# Nanobody substitutions against a Rhizobium GCN5-related N-acetyltransferase

A loop arginine, with other basic and acidic side chains nearby, marked the binding site on this GCN5-related N-acetyltransferase from Rhizobium. The starting nanobody met it with acidic residues in CDR3. All structures and effects on binding here are computed estimates, not measurements.

Target sequence: MNEPRFPNDEGEAAWMVVQVSADEHWNAYHDIRRAVLFEARGLIGYDANHPDDRRDGHFPLLLLLENTPVGAARLDLMDDAAAWVRTVAIRAECQGKGYGRLLMAGLEKFASRHGVKRLVCGARRRRILRGARMDRR

Starting nanobody: QVQLVESGGGLVQPGGSLRLSCAASGFTLSSYNTYWVRQAPGKGPEWLSHMSSYRGDTKYTDSVKGRFTISRDNAKNTLYLQMNSLKPDDTAVYYCVAIDQDNPEDQYWGQGTQVTVSS

Co-folded model of the target and the binder:
Amino acid sequence: MNEPRFPNDEGEAAWMVVQVSADEHWNAYHDIRRAVLFEARGLIGYDANHPDDRRDGHFPLLLLLENTPVGAARLDLMDDAAAWVRTVAIRAECQGKGYGRLLMAGLEKFASRHGVKRLVCGARRRRILRGARMDRR
Amino acid sequence: QVQLVESGGGLVQPGGSLRLSCAASGFTLSSYNTYWVRQAPGKGPEWLSHMSSYRGDTKYTDSVKGRFTISRDNAKNTLYLQMNSLKPDDTAVYYCVAIDQDNPEDQYWGQGTQVTVSS
């Protein structure tokens, strides 16, 4: 069981970020990522068997809202107390409601418990590696 | 700098064969989803073939299945498309595409190579 994070006493919906471990969690993790990262962009080839999802030091995570998975991300530990945050994906019907921030908050707490002191975002790294993208500007 | 460079296109008679190459630099190709995409005149892009990152599992559209073969040489950081039994309908510009599954908004495209199948 991952460590839950409960809502404050002000009556906000119960939410928590959990590490993916059970089959139902794996199914939700891949369903959210496939839909948001690939299908919404018209892309094929999402690989639910990708080895990076189960590699040592890689932590697939889910945002649960009232026990319903609404978001997915993965934290990849790096050297020097850093970790790479792989793209946060929120179900389309749940976007625009601040849930990405909740997932990031839970992810940051998870990372801190693993000794991480600095997070690196994939999007900013990809902008540095911009050969083909720069050709389109 | 990150680049994908296609080569191997040209003019070929119906029934002939060509092998396209896509050399990648600036990143490790095997860590990406890779694709061959073609665009014929006046048509939208057609995603022909896919090779998964690392394991190299392959998929093909029905129009090329059995005739085209995608492969990857990790030591040369190069993707290939072997095209056999070519038909006039295969005439198009062919592109290789690389997509990080975890960051799919960042797609790398080559410049394309022309394949013309004609008597």

Numbering is sequential along each chain and follows no antibody scheme. Substitutions are always in the binder, and each candidate was compared with the parent, the best design up to that point.

## H50N

The binder's His50, in CDR2, rested against target Gly45. The prediction was essentially unchanged, and the parent stayed. Asparagine only grazed target Ile44 and Gly45, and binder Asn103 lost its hydrogen bond to target Gly122. The histidine ring seemed dispensable.

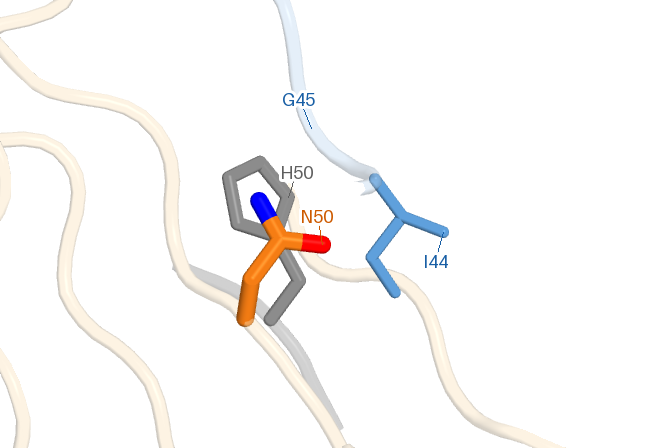
H50N beside target Ile44 and Gly45, with the old side chain gray, the new one orange and target residues blue. These views use one predicted model apiece and draw its polar contacts as dashes; some don't hold up in repeat predictions, and the text doesn't count them.

## Q101Y

Gln101, in CDR3, lay against target Phe38, Tyr46 and Asp47 and hydrogen-bonded to the Asp47 backbone. The candidate underperformed in silico. Tyrosine instead reached target His50 and hydrogen-bonded to Arg74, while the binder shifted and CDR2 lost its hold on that histidine. The ring was probably too large for glutamine's niche.

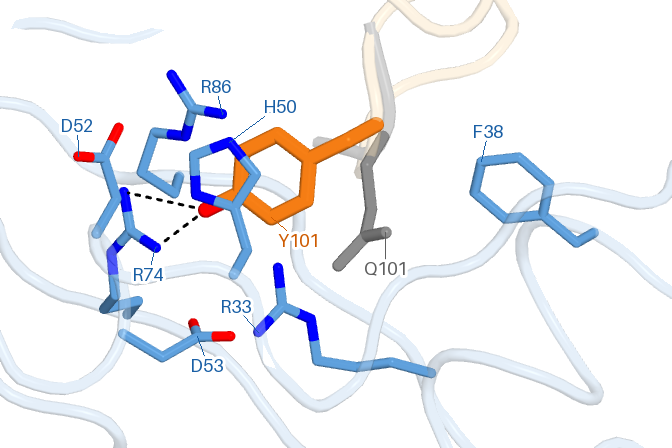
Q101Y with target Phe38, His50 and Arg74.

## Y35V+Y54I+D100Y+D106G

Tyr35 (CDR1) touched target Ile44 and hydrogen-bonded to its backbone, and Tyr54 (CDR2) leaned on target His50 and Pro51. In CDR3, Asp100 formed a salt bridge with target Arg86, while Asp106 had no stable partner. The predicted loss was large, with no reliable binding geometry. Breaking the salt bridge may have contributed.

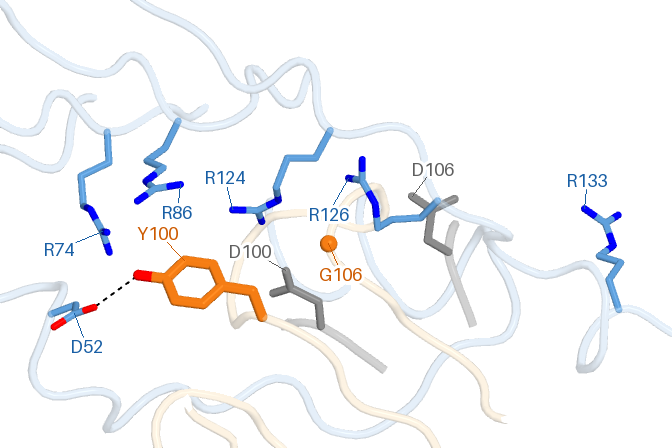
D100Y and D106G near target Arg74, Arg86 and Arg126.

## N33H+S52P+Y54F+D102T

Binder Asn33 (CDR1) brushed target Phe38 and Gly45, Ser52 (CDR2) had no lasting contact, and Tyr54 covered target His50 and Pro51. Asp102 (CDR3) paired with target Arg33, Arg74 and Arg86, but lay close to the like charges of Asp52 and Asp53. This candidate came out far behind in the prediction and could not be placed with confidence. Proline might have distorted CDR2, or threonine filled the charged pocket poorly.

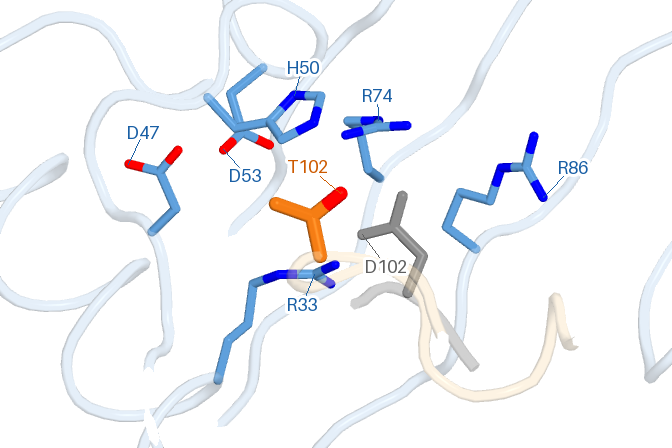
D102T among target Arg33, Asp53, Arg74 and Arg86.

## Y35F+S52N+D100L+P104L

Tyr35 bonded to target Ile44, Asp100 paired with Arg86, and Pro104 (CDR3) sat against Leu37 and Arg41. Binder Ser52 had no steady partner. By the model, binding became much less likely, and no dependable complex emerged. Losing a charge pair and a loop-stiffening proline could both have mattered.

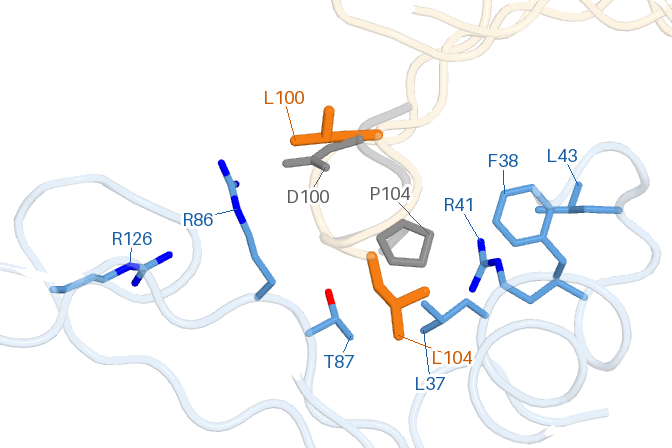
P104L and D100L near target Leu37, Arg41 and Arg86.

## S53M+R55P+D100L+Y108K

In CDR2, Ser53 hydrogen-bonded to target His50, and Arg55 engaged Asp47 and Asn49. Asp100 held target Arg86, while Tyr108 (CDR3) skimmed Arg126 and Leu129. The set was expected to hurt badly, and the binder's position became uncertain. Polar contacts had presumably been stripped from both loops at once.

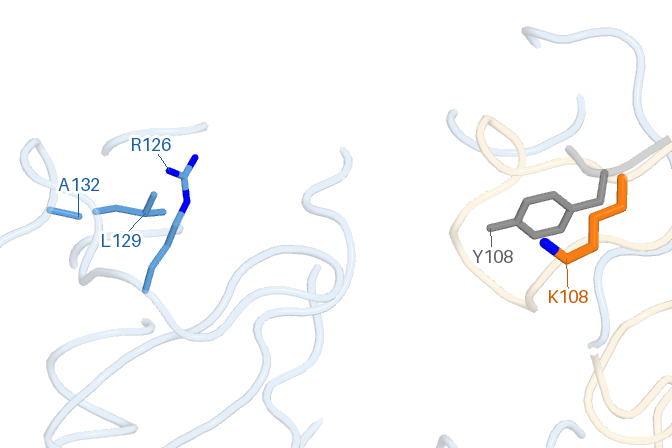
Y108K near target Arg126 and Leu129.

## N33D+S53D+Q101Y+Q107L

Binder Asn33 lightly touched target Phe38 and Gly45, and Gln107 (CDR3) grazed Leu43. Ser53 bonded to target His50, and Gln101 to the Asp47 backbone. The candidate underperformed severely in silico, without a trustworthy pose. Q101Y, already unfavorable alone, probably accounted for part of this.

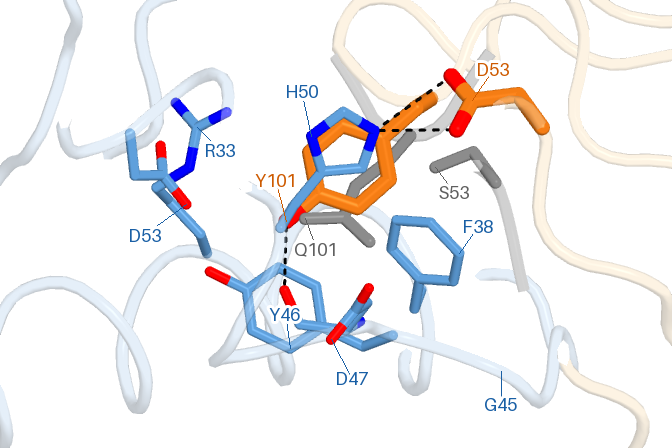
Q101Y and S53D near target Tyr46, Asp47 and His50.

## D100N

This substitution kept the shape of Asp100, a salt-bridge partner of target Arg86, but removed its charge. The result was a predicted loss. Asparagine found no stable contact, the binder shifted, and Asp102 also lost its salt bridge to Arg86. A new pairing of binder Glu105 with target Arg124 did not compensate. The charge appeared to anchor CDR3, consistent with the earlier losses involving this position.

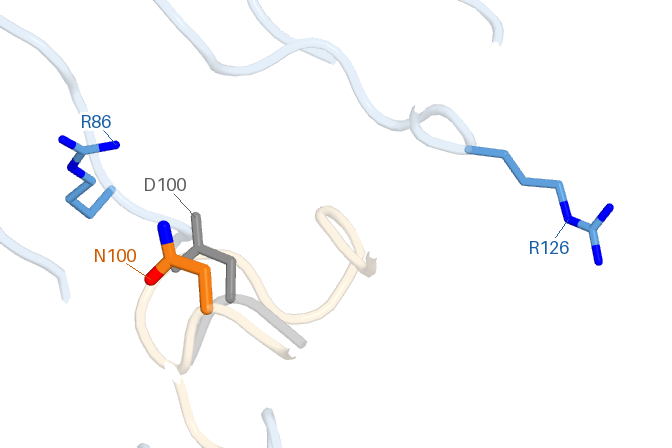
D100N beside target Arg86 and Arg126.

## S53V+Y54F+R55F+D100S

Binder Ser53, Tyr54 and Arg55 lined the target loop from Asp47 to Pro51, and Asp100 paired with Arg86. The candidate fell far behind in the prediction, which settled on no convincing arrangement. Removing the Asp100 charge while making CDR2 more hydrophobic was a plausible cause.

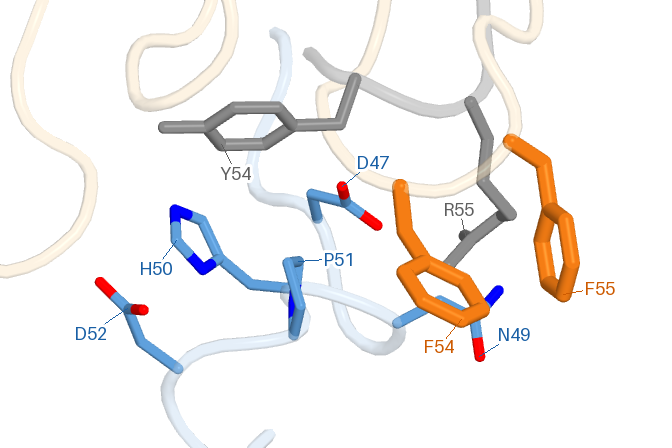
Y54F and R55F beside target Asp47, Asn49, His50 and Pro51.

## Y54M+I99M+Q101L+P104D

Tyr54 contacted target His50 and Pro51, Ile99 (CDR3) contacted Leu43, Gln101 bonded to Asp47, and Pro104 met Leu37 and Arg41. A large predicted loss followed, with no credible docking. Leucine cannot reproduce glutamine's side-chain hydrogen bonding, though any of these substitutions could have been responsible.

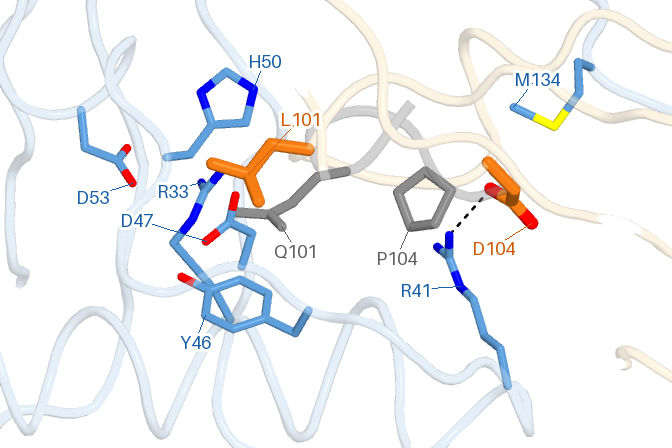
Q101L and P104D near target Arg41, Tyr46 and Asp47.

## Y54F+Q101H+D102F+N103D

Tyr54 lay on target His50 and Pro51, Gln101 bonded to Asp47, and Asp102 sat amid arginines and aspartates. Asn103 (CDR3) hydrogen-bonded to target Thr87 and Gly122. This candidate outperformed the parent in silico and replaced it.

Phe54 kept tyrosine's contacts. His101 preserved the Asp47 backbone bond and added packing against target His50. Phe102 fitted against target His50, Asp52, Arg74 and Arg86, while Asp103 formed a salt bridge with Arg86 and bonded to Thr87. Moving the charge one residue along plausibly eased repulsion from the target's aspartates, and aromatic rings suit arginine's flat face. No substitution's share was isolated.

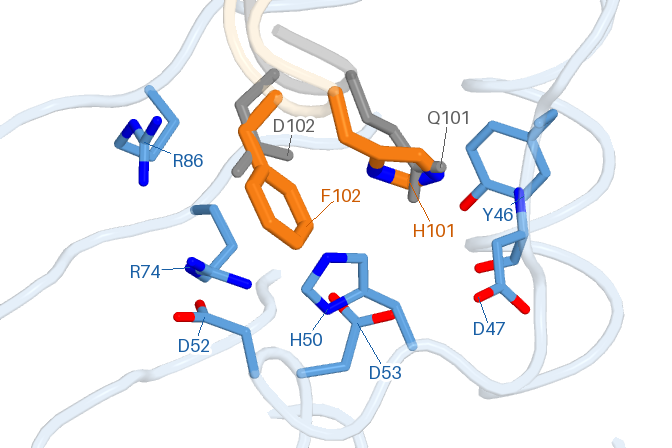
D102F and Q101H with target Asp47, His50, Asp52, Arg74 and Arg86.

## N33D+T34N+H50N+Y108L

In the new parent, binder Asn33 hydrogen-bonded to the target Gly45 backbone, and binder His50 touched Ile44 and Gly45. Thr34 (CDR1) and Tyr108 had no consistent partners. The set came out ahead in the prediction and was carried forward.

The pose shifted. Asp33 and Asn50 made only faint contact around target Gly45, Asn34 made no steady contact, and Leu108 brushed target Ile128 and Leu129. Leucine suits that hydrophobic patch, but such light contacts did not explain the gain.

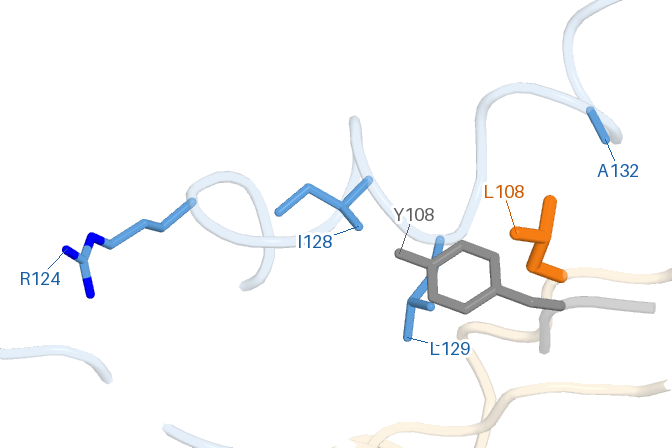
Y108L near target Ile128 and Leu129.

## Y32R+D33R+D106Y+L108M

Tyr32 (CDR1) and Asp106 now rested on target Leu129, and Asp106 also paired with Arg130. Binder Asp33 grazed target Phe38 and Gly45, and Leu108 grazed Ile128 and Leu129. The model rated this candidate much less likely to bind and gave it no firm placement. Adding positive charge and removing acids probably suited the arginine-rich surface poorly.

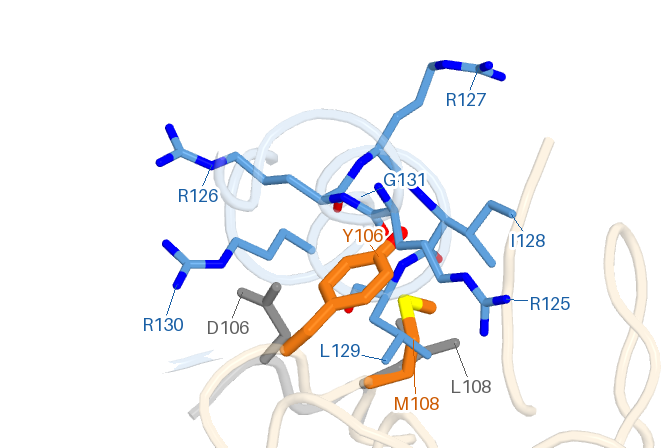
D106Y and L108M, overlaid on the parent's pose, beside target Arg126, Leu129 and Arg130.

## Y35N

Tyr35 nestled against target Leu43 and Ile44 and hydrogen-bonded to the Ile44 backbone. Asparagine brought a predicted gain, and the candidate became the parent.

Asn35 itself had no persistent target contact. Elsewhere, binder Asn50 settled onto target Gly45, Phe102 gained a backbone hydrogen bond with Thr87, and Glu105 formed a salt bridge with Arg41. Removing the ring may have let its neighbors seat better. The earlier valine and phenylalanine variants carried other substitutions, so they did not test this idea.

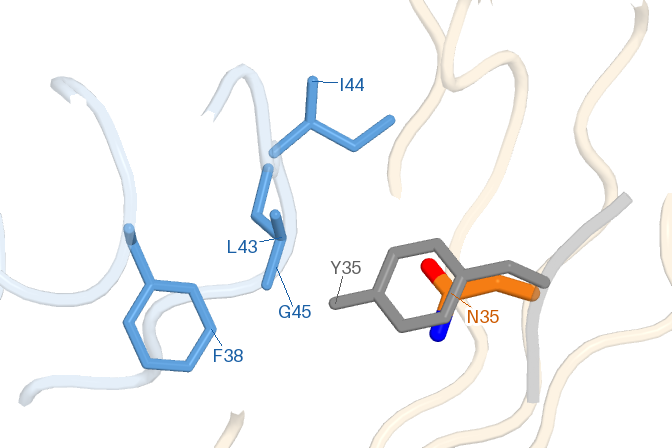
Y35N near target Leu43, Ile44 and Gly45.

## Y32G+D33P+D103F+E105T

Tyr32 covered target Ile128 and Leu129, and binder Asp33 skimmed Phe38 and Gly45. In CDR3, Asp103 and Glu105 paired with target Arg86 and Arg41 respectively, and both bonded to Thr87. These substitutions were expected to hurt greatly, and no well-defined complex remained. Losing both acids and the tyrosine's packing was a likely reason.

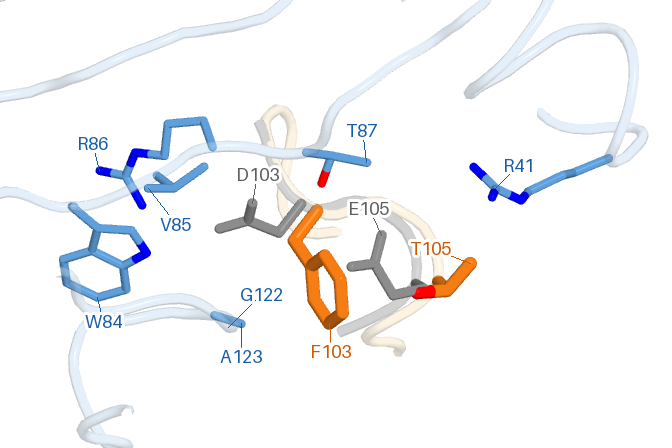
D103F and E105T near target Arg41, Arg86 and Thr87.

## The resulting design

The best design was the Y35N candidate, which carried N33D+T34N+Y35N+H50N+Y54F+Q101H+D102F+N103D+Y108L. It far outperformed the starting nanobody in silico, with a confidently modelled interface.

Final sequence: QVQLVESGGGLVQPGGSLRLSCAASGFTLSSYDNNWVRQAPGKGPEWLSNMSSFRGDTKYTDSVKGRFTISRDNAKNTLYLQMNSLKPDDTAVYYCVAIDHFDPEDQLWGQGTQVTVSS

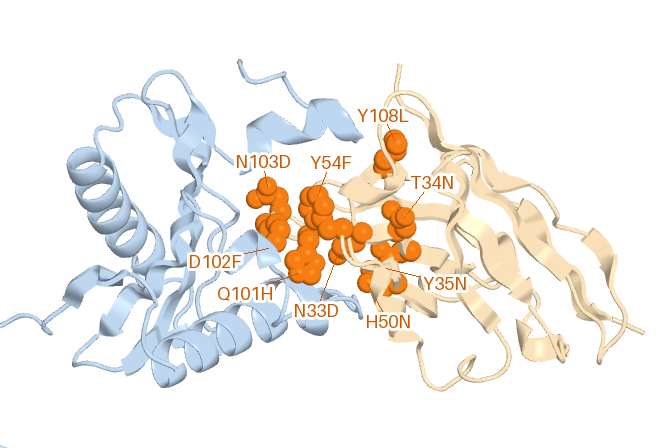
The final complex, with the target pale blue, the binder pale orange and side chains that differ from the start as orange spheres.

## What the predictions favored

CDR3 carried the interface. The predictions favored acids at binder positions 100 and 103 for target Arg86, and at 105 for Arg41, although only Asp100 was tested alone. Position 101 suited a medium-sized hydrogen-bonding side chain, glutamine or histidine, facing the target Asp47 backbone. Position 102 accommodated a neutral aromatic ring among the target's mixed charges.

Around this core, binder Ser53 and Phe54 held target His50, Trp47 and Ile99 covered Leu43, and Pro104 met Leu37 and Phe38. Binder Phe27, Tyr32 and Leu108 gave target Leu129 hydrophobic partners. At position 35, the smaller asparagine was preferred to tyrosine in the late design.

The clearest things to avoid were neutralizing Asp100 and placing tyrosine at 101. On weaker evidence from combined substitutions, the predictions also disfavored new prolines in CDR1 or CDR2, replacing Pro104, and adding positive charge toward this arginine-rich site.